A tryptophan, set on a helix among leucines and acidic side chains, is the landmark of this site on the SCAN box domain of mouse zinc finger protein 445. A nanobody directed at it was changed step by step, and each candidate was compared with the best design so far, called the reference. All structures and shifts in binding came from computation, not experiment.

The target: RQLFRQLRYHESSGPLETLSRLQELCRWWMRPDVLSKAQMLELLVLEQFLSILPGELRTWVQLHCPESGAEVVALLEELQRDL

The starting nanobody: QVQLQESGGGLVQAGGSLRLSCAASGRTSDITVDGWYRQAPGKEREFVATIFRSGYRKYADSVKGRFTISRDNAKNTVYLQMNSLKPEDTAVYYCAALGKLYDASTGSLGSIKLYWGQGTQVTVSS

Co-folded model of the target and the binder:
């Protein structure tokens, strides 16, 4: 997950090597040999949800290592009650 | 802004107990959520416990039943009571506070600042 998110394009590596590395990281992260299509979809939604959170809030949420979008919602709703 | 200072770390035998303290100073009225995190050598910083202003508490599975987070609002201090310590609890423990800058047009979620302490070493010997 972290490695897949952090991969950057390097011109010295070229497009083929970059694609191959992304494919390897995605398989390691998504585990299509173990997870169902629905479970993989949930991981994608979770990654997008985390990525759209504003800076320091995203950091705080990620520190809790949420395993689902529902967990992220629960954290954010509890934080909003303090408002 | 907000400054956080941890204390209470040290060396303890397996099965023992420690209580960590995190004193907050500065604009402490901005703090909404406090938490404890830890980082062992060569590992990423991991969540330990969070306490919300409402009093709701959340713990990592690895510490449930052994660790208790609490807060004394009069002293602006957050505690982590660590019981039944194990060698795998060895780490630098950091307190963190989530503060807000109020913005009526966006609410408080858009103006959030995460503050960290300097860390306190906890070593659990076997």
């Amino acid at each position: 997950r972290q490695l897949f998110r952090q991969l950057r394009y390097h011109e010295s590596s070229g497009p083929l090597e970059t694609l191959s590395r992304l494919q390897e990281l995605c398989r390691w992260w998504m585990r299509p040999d173990v997870l169902s299509k629905a479970q993989m979809l949930e991981l994608l939604v979770l990654e997008q949800f985390l990525s759209i959170l504003p800076g320091e809030l995203r950091t705080w949420v990620q520190l809790h290592c949420p395993e689902s979008g529902a967990e992220v919602v629960a954290l954010l709703e509890e934080l909003q009650r303090d408002l | 802004q907000v400054q956080l200072q941890e204390s209470g770390g040290g060396l303890v035998q397996a099965g023992g107990s420690l209580r960590l303290s995190c004193a907050a100073s500065g604009r402490t009225s901005d703090i909404t959520v406090d938490g404890w995190y830890r980082q062992a050598p060569g590992k990423e910083r991991e969540f330990v416990a969070t306490i919300f202003r409402s009093g709701y508490r959340k713990y990592a599975d690895s510490v449930k039943g052994r660790f208790t987070i609490s807060r004394d609002n009069a002293k602006n201090t957050v505690y982590l009571q660590m019981n039944s310590l194990k060698p795998e609890d060895t780490a630098v423990y950091y307190c963190a506070a989530l503060g807000k800058l109020y913005d009526a047009s966006t609410g408080s979620l858009g103006s959030i600042k995460l503050y960290w302490g300097q860390g306190t070493q906890v070593t659990v010997s076997s």

Residues are numbered sequentially along each chain, not by an antibody scheme. In the starting model, the nanobody's Val33, Phe52 and Leu98 surrounded the target's Trp60, with Phe52 and Leu98 also reaching Leu79. Framework residues Tyr37 and Trp116 lay against the target's Leu63, while Phe47 and CDR2's Thr50 met its His64.

## Candidate 1: along CDR3

L101E + S108F left computed binding about where it was. Neither leucine nor glutamate at position 101 held a contact with the target, and Phe108, like the serine before it, only brushed the target's Leu83. The starting design remained the reference.

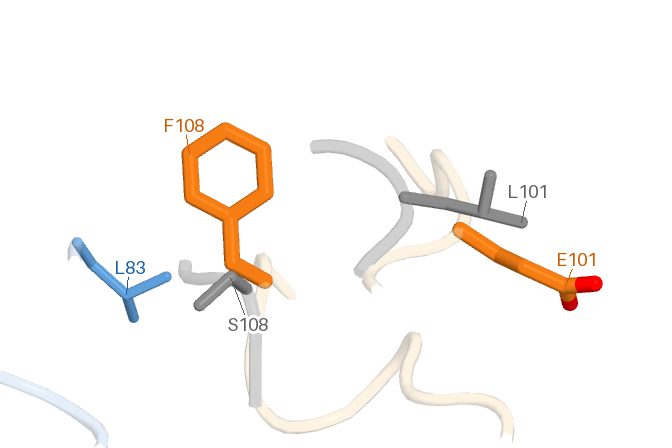
S108F and L101E are shown with the target's Leu83, with old side chains in gray, new ones in orange and the target residue in blue. These views use one predicted model apiece and draw its polar contacts as dashes; the text follows the consensus of the predictions, so the two can differ.

## Candidate 2: two nonpolar replacements

K58L + L109F was predicted to bind no better or worse than the reference. In CDR2, Lys58 had rested on the target's His64 and Leu75 and formed a salt bridge with Glu71. Uncharged leucine lost the bridge and merely grazed the others. In CDR3, Phe109 failed to keep leucine's hold on the target's Leu57, Leu79 and Gln80. The contacts do not explain why these losses cost so little.

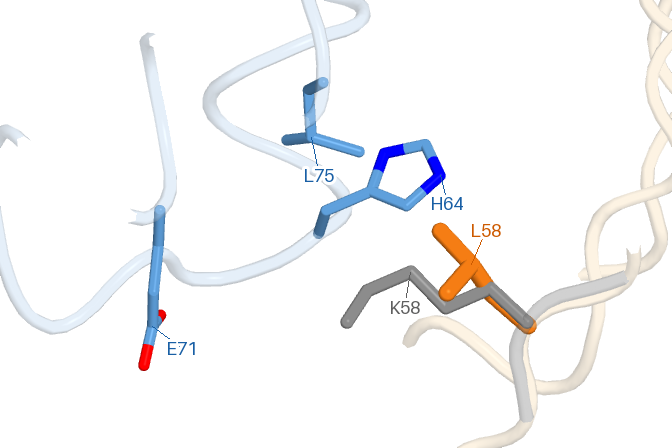
K58L is shown with the target's His64, Glu71 and Leu75.

## Candidate 3: histidine and glutamine

R53H + L109Q matched the reference in silico. His53 in CDR2 kept the backbone hydrogen bond to the target's Asp82, while polar Gln109 let go of the largely nonpolar patch that leucine had covered. New contacts elsewhere, including the nanobody's Thr32 and Ile112 against the target's Leu83, may have compensated.

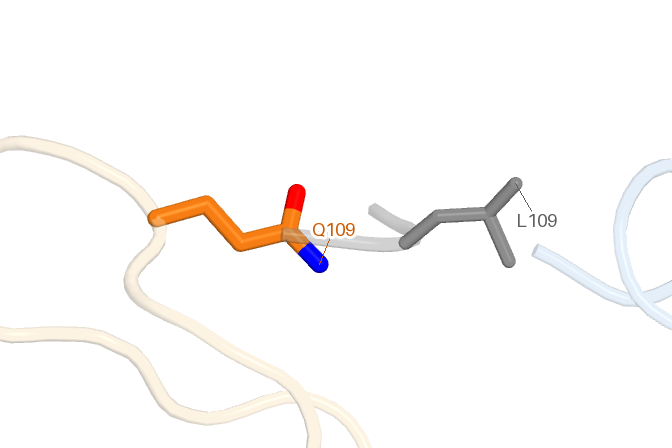
L109Q is shown with the old binder laid onto the new pose and no target residue near enough to draw.

## Candidate 4: rings for lysines

K58Y + K113H was predicted to bind slightly worse and was dropped. The lysines had formed salt bridges with the target's Glu71 and Glu56, respectively, and tyrosine and a mostly neutral histidine are poor stand-ins for positive charge. That explanation is tentative, because the modelled arrangement of this complex was too uncertain to read new contacts from.

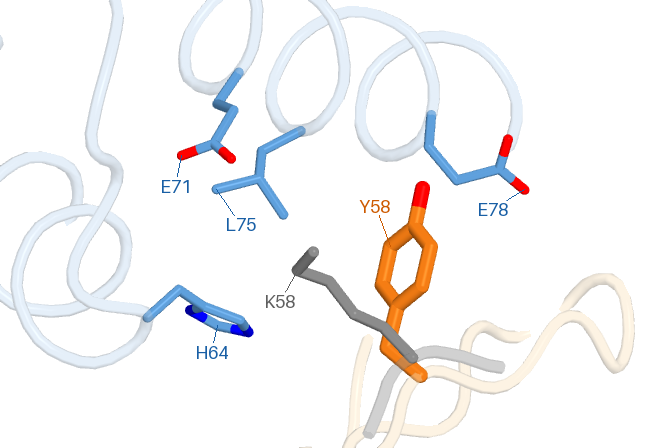
K58Y is shown with the target's His64, Glu71, Leu75 and Glu78.

## Candidate 5: positions 53 and 100

With R53H + K100F, expected affinity was essentially unchanged. His53 preserved arginine's contacts with the target's Asp82, and Phe100 in CDR3 reached the target's Leu79 as well as Leu83. The nanobody's Phe52 lost Leu79, however, so one ring may simply have taken over from another.

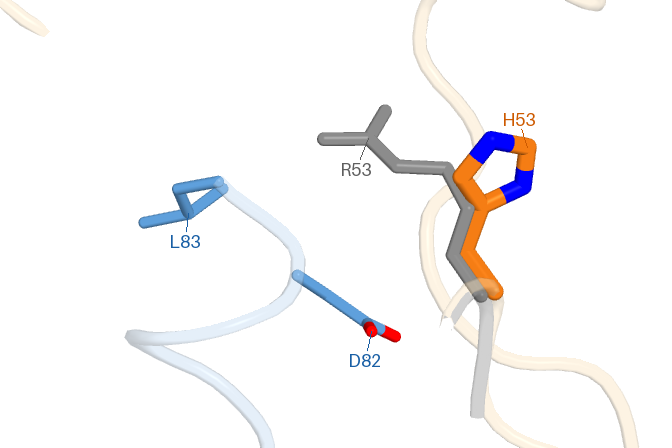
R53H is shown with the target's Asp82 and Leu83.

## Candidate 6: two basic side chains

T32R + Y56K slightly outperformed the reference in silico and replaced it. In CDR1, Thr32 had scarcely reached the target's Leu79 and Asp82, whereas the longer arginine settled against Leu83. Lys56 in CDR2 lay against the target's Glu78, as tyrosine had. Extra positive charge plausibly suited this acidic stretch, although neither new residue formed a salt bridge here, and their effects cannot be separated.

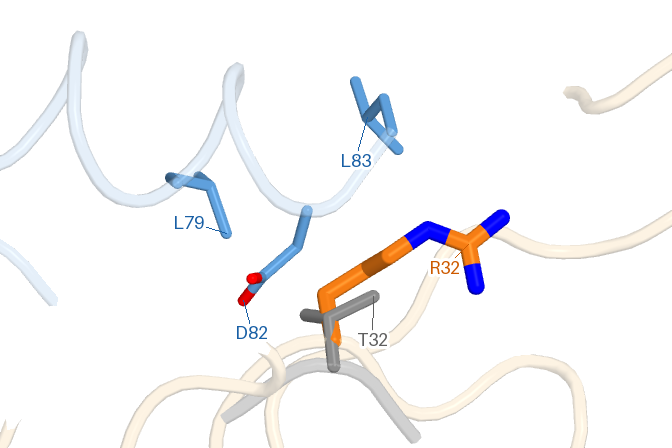
T32R is shown with the target's Leu79, Asp82 and Leu83.

## Candidate 7: small polar residues in CDR2

Computed binding held steady with T50N + R53S, which was not carried forward. Asn50 kept threonine's hydrogen bond to the target's His64. Ser53 retained the backbone bond to the target's Asp82 and exchanged arginine's packing for another hydrogen bond. Both positions seemed to accept more than one polar side chain.

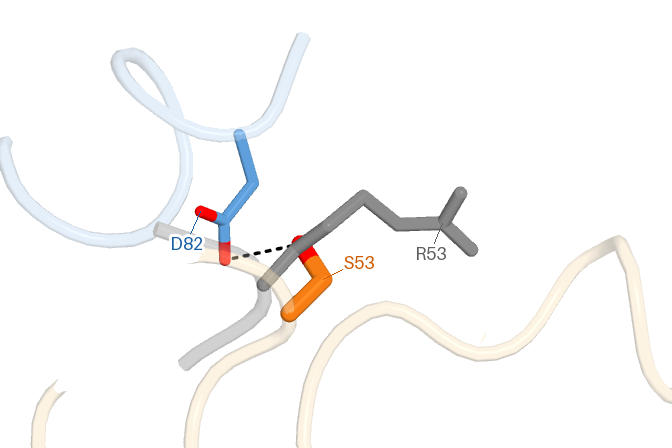
R53S is shown with the target's Asp82.

## Candidate 8: aliphatic swaps

V33A + I112L was predicted to bind far better and became the reference. The direct contacts hardly changed: Ala33 in CDR1 still touched the target's Trp60, and Leu112 in CDR3 still touched its Leu57.

Next door, however, the nanobody's Arg32 now hydrogen-bonded to the backbone of the target's Leu79 and formed a salt bridge with Asp82, while Arg53 gave up its backbone bond and packing there. A smaller residue at 33 may have let CDR1 settle into a better position, but a contribution from Leu112 cannot be excluded.

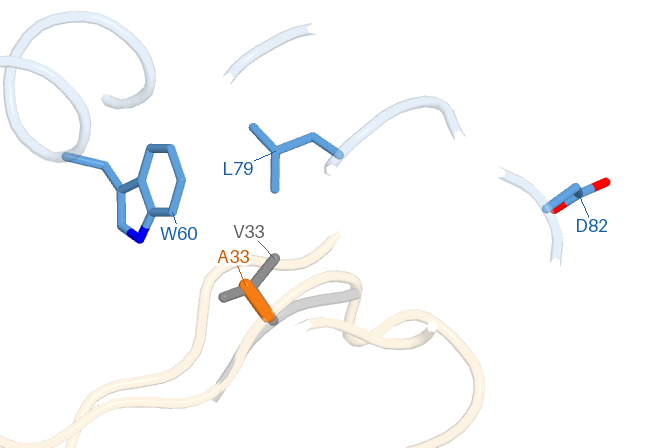
V33A is shown with the target's Trp60, Leu79 and Asp82.

## Candidate 9: isoleucine and tryptophan

R32I + L112W performed about like the reference in silico and was set aside. Ile32 replaced arginine's polar bonds with packing against the target's Leu79, and the broad ring of Trp112 spread from the target's Leu57 onto Pro54 and Leu79. Added nonpolar contact may have balanced the lost bonds.

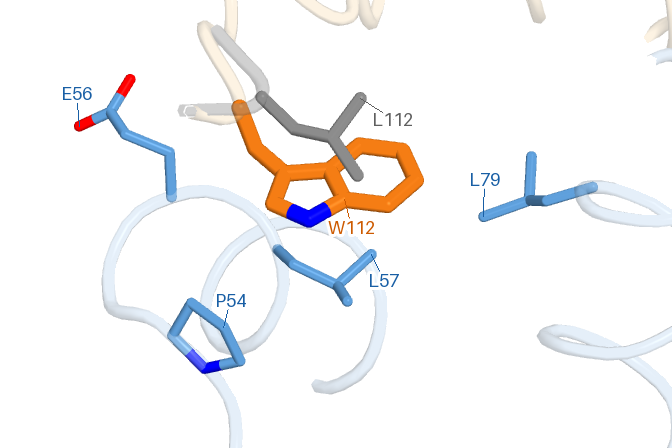
L112W is shown with the target's Pro54, Glu56, Leu57 and Leu79.

## Candidate 10: valine and methionine

K58V + L112M was expected to leave affinity much the same. The short Val58 no longer held the target's His64 or Leu75, while flexible Met112 took over leucine's place on Leu57. As in candidate 2, Lys58 appeared dispensable.

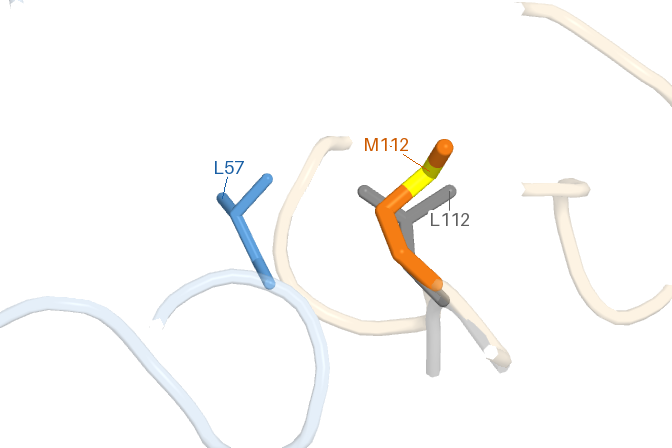
L112M is shown with the target's Leu57.

## Candidate 11: glutamates in CDR3

L101E + G110E made no real difference to computed binding. Position 101 again stayed clear of the target. Glu110 rested against the target's Pro54, which glycine had only skimmed, but a charged side chain probably gains little from touching a proline ring.

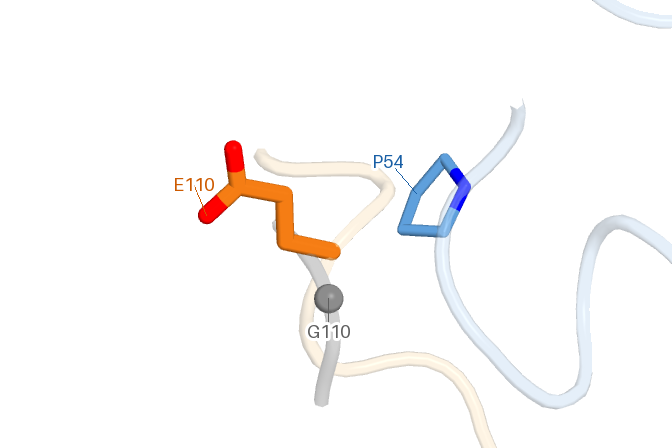
G110E is shown with the target's Pro54.

## Candidate 12: one smaller, one larger

L98V + L112Y was predicted to bind about as well as the reference, which stayed in place. Val98 in CDR3 still reached the target's Trp60 and Leu79, and Tyr112 covered Leu79 in addition to Leu57. As with tryptophan, a ring at 112 widened the contact without an evident predicted benefit.

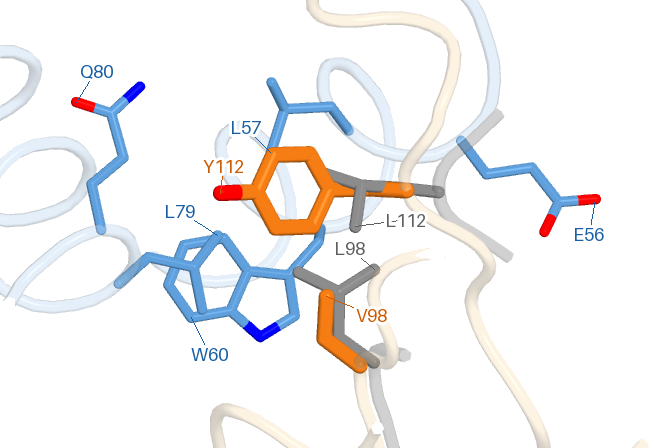
L98V and L112Y are shown with the target's Glu56, Leu57, Trp60, Leu79 and Gln80.

## Candidate 13: neighboring phenylalanines

Computed binding went up with S108F + L109F, making this the new reference. By this stage, neither Ser108 nor Leu109 kept a lasting contact with the target. Phe108 now lay against the target's Leu79 and Gln80, and Phe109 covered those along with Leu57 and Leu76.

Large nonpolar rings suit such a leucine-rich surface, yet neither substitution had gained a hold in candidates 1 and 2. The rings may have needed each other, or the substitutions adopted in the meantime.

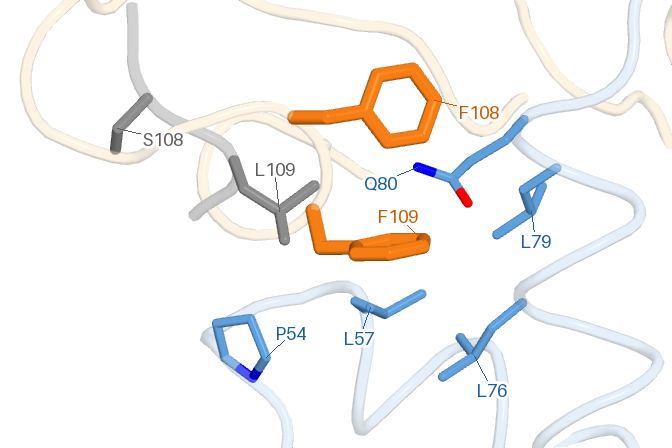
L109F and S108F are shown with the target's Pro54, Leu57, Leu76, Leu79 and Gln80.

## Candidate 14: trading arginine and lysine

R32K + K113R came out level with the reference in silico and was not kept. Arg32 had been hydrogen-bonding to the backbone of the target's Leu79, Gln80 and Arg81 and pairing with Asp82, whereas lysine only grazed Leu79. In CDR3, Arg113 touched the target's Glu56 without lysine's salt bridge. Both charges were preserved, but the contacts leave the neutral result unexplained.

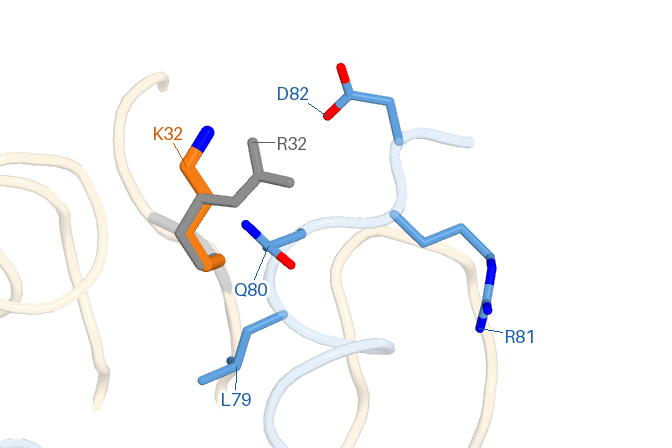
R32K is shown with the target's Leu79, Gln80, Arg81 and Asp82.

## Candidate 15: adjacent positions in CDR1

R32Y + A33I was expected to reduce affinity sharply and was discarded. Tyr32 leaned on the target's Asp82 with none of arginine's polar bonds. Ile33, though larger, lost even alanine's faint touch on the target's Trp60 and Leu79. Farther off, the nanobody's Thr50, Phe52 and Arg53 lost interactions with the target's His64, Leu79 and Asp82, while its Asp34 and Tyr37 gained hydrogen bonds to Trp60, suggesting a shifted interface.

Since candidates 9 and 14 had tolerated losing Arg32, bulk at 33 is the likelier cause, though tyrosine may share the blame.

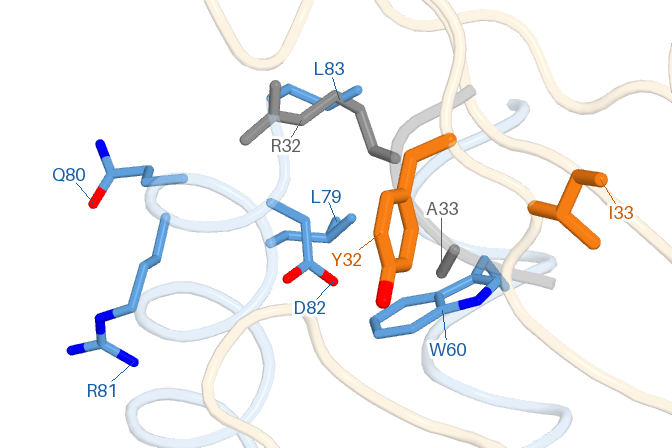
R32Y and A33I are shown with the target's Trp60, Leu79, Gln80, Arg81, Asp82 and Leu83.

## What the target wants

The best design overall was candidate 13, which carried T32R + V33A + Y56K + S108F + L109F + I112L. It was predicted to bind far better than the starting nanobody, with a confidently modelled interface.

Its sequence: QVQLQESGGGLVQAGGSLRLSCAASGRTSDIRADGWYRQAPGKEREFVATIFRSGKRKYADSVKGRFTISRDNAKNTVYLQMNSLKPEDTAVYYCAALGKLYDASTGFFGSLKLYWGQGTQVTVSS

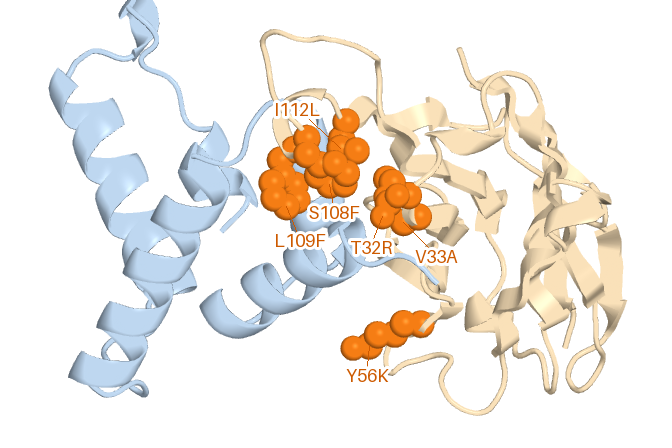
The whole final complex is shown with the target in pale blue, the binder in pale orange and side chains that differ from the start as orange spheres.

The predictions favor a nonpolar core. The binder's Phe52, Leu98 and Leu114 covered the target's Trp60, its Tyr37 and Trp116 covered Leu63, and its Phe47 met His64, although only position 98 among these was varied. Phenylalanines together at binder positions 108 and 109 extended that core over the target's Leu57, Leu76 and Leu79. Binder position 112 accepted several nonpolar or aromatic side chains.

Around the core, the predictions favor polar residues at binder positions 50, 53 and 54, and basic ones at 32, 56 and 113 facing the target's Asp82, Glu78 and Glu56, though no single salt bridge appeared essential. They also favor a small residue at 33. The clearest thing to avoid is pairing a ring at 32 with a bulky, branched residue at 33, with a milder and less certain warning against removing the charges at 58 and 113 together.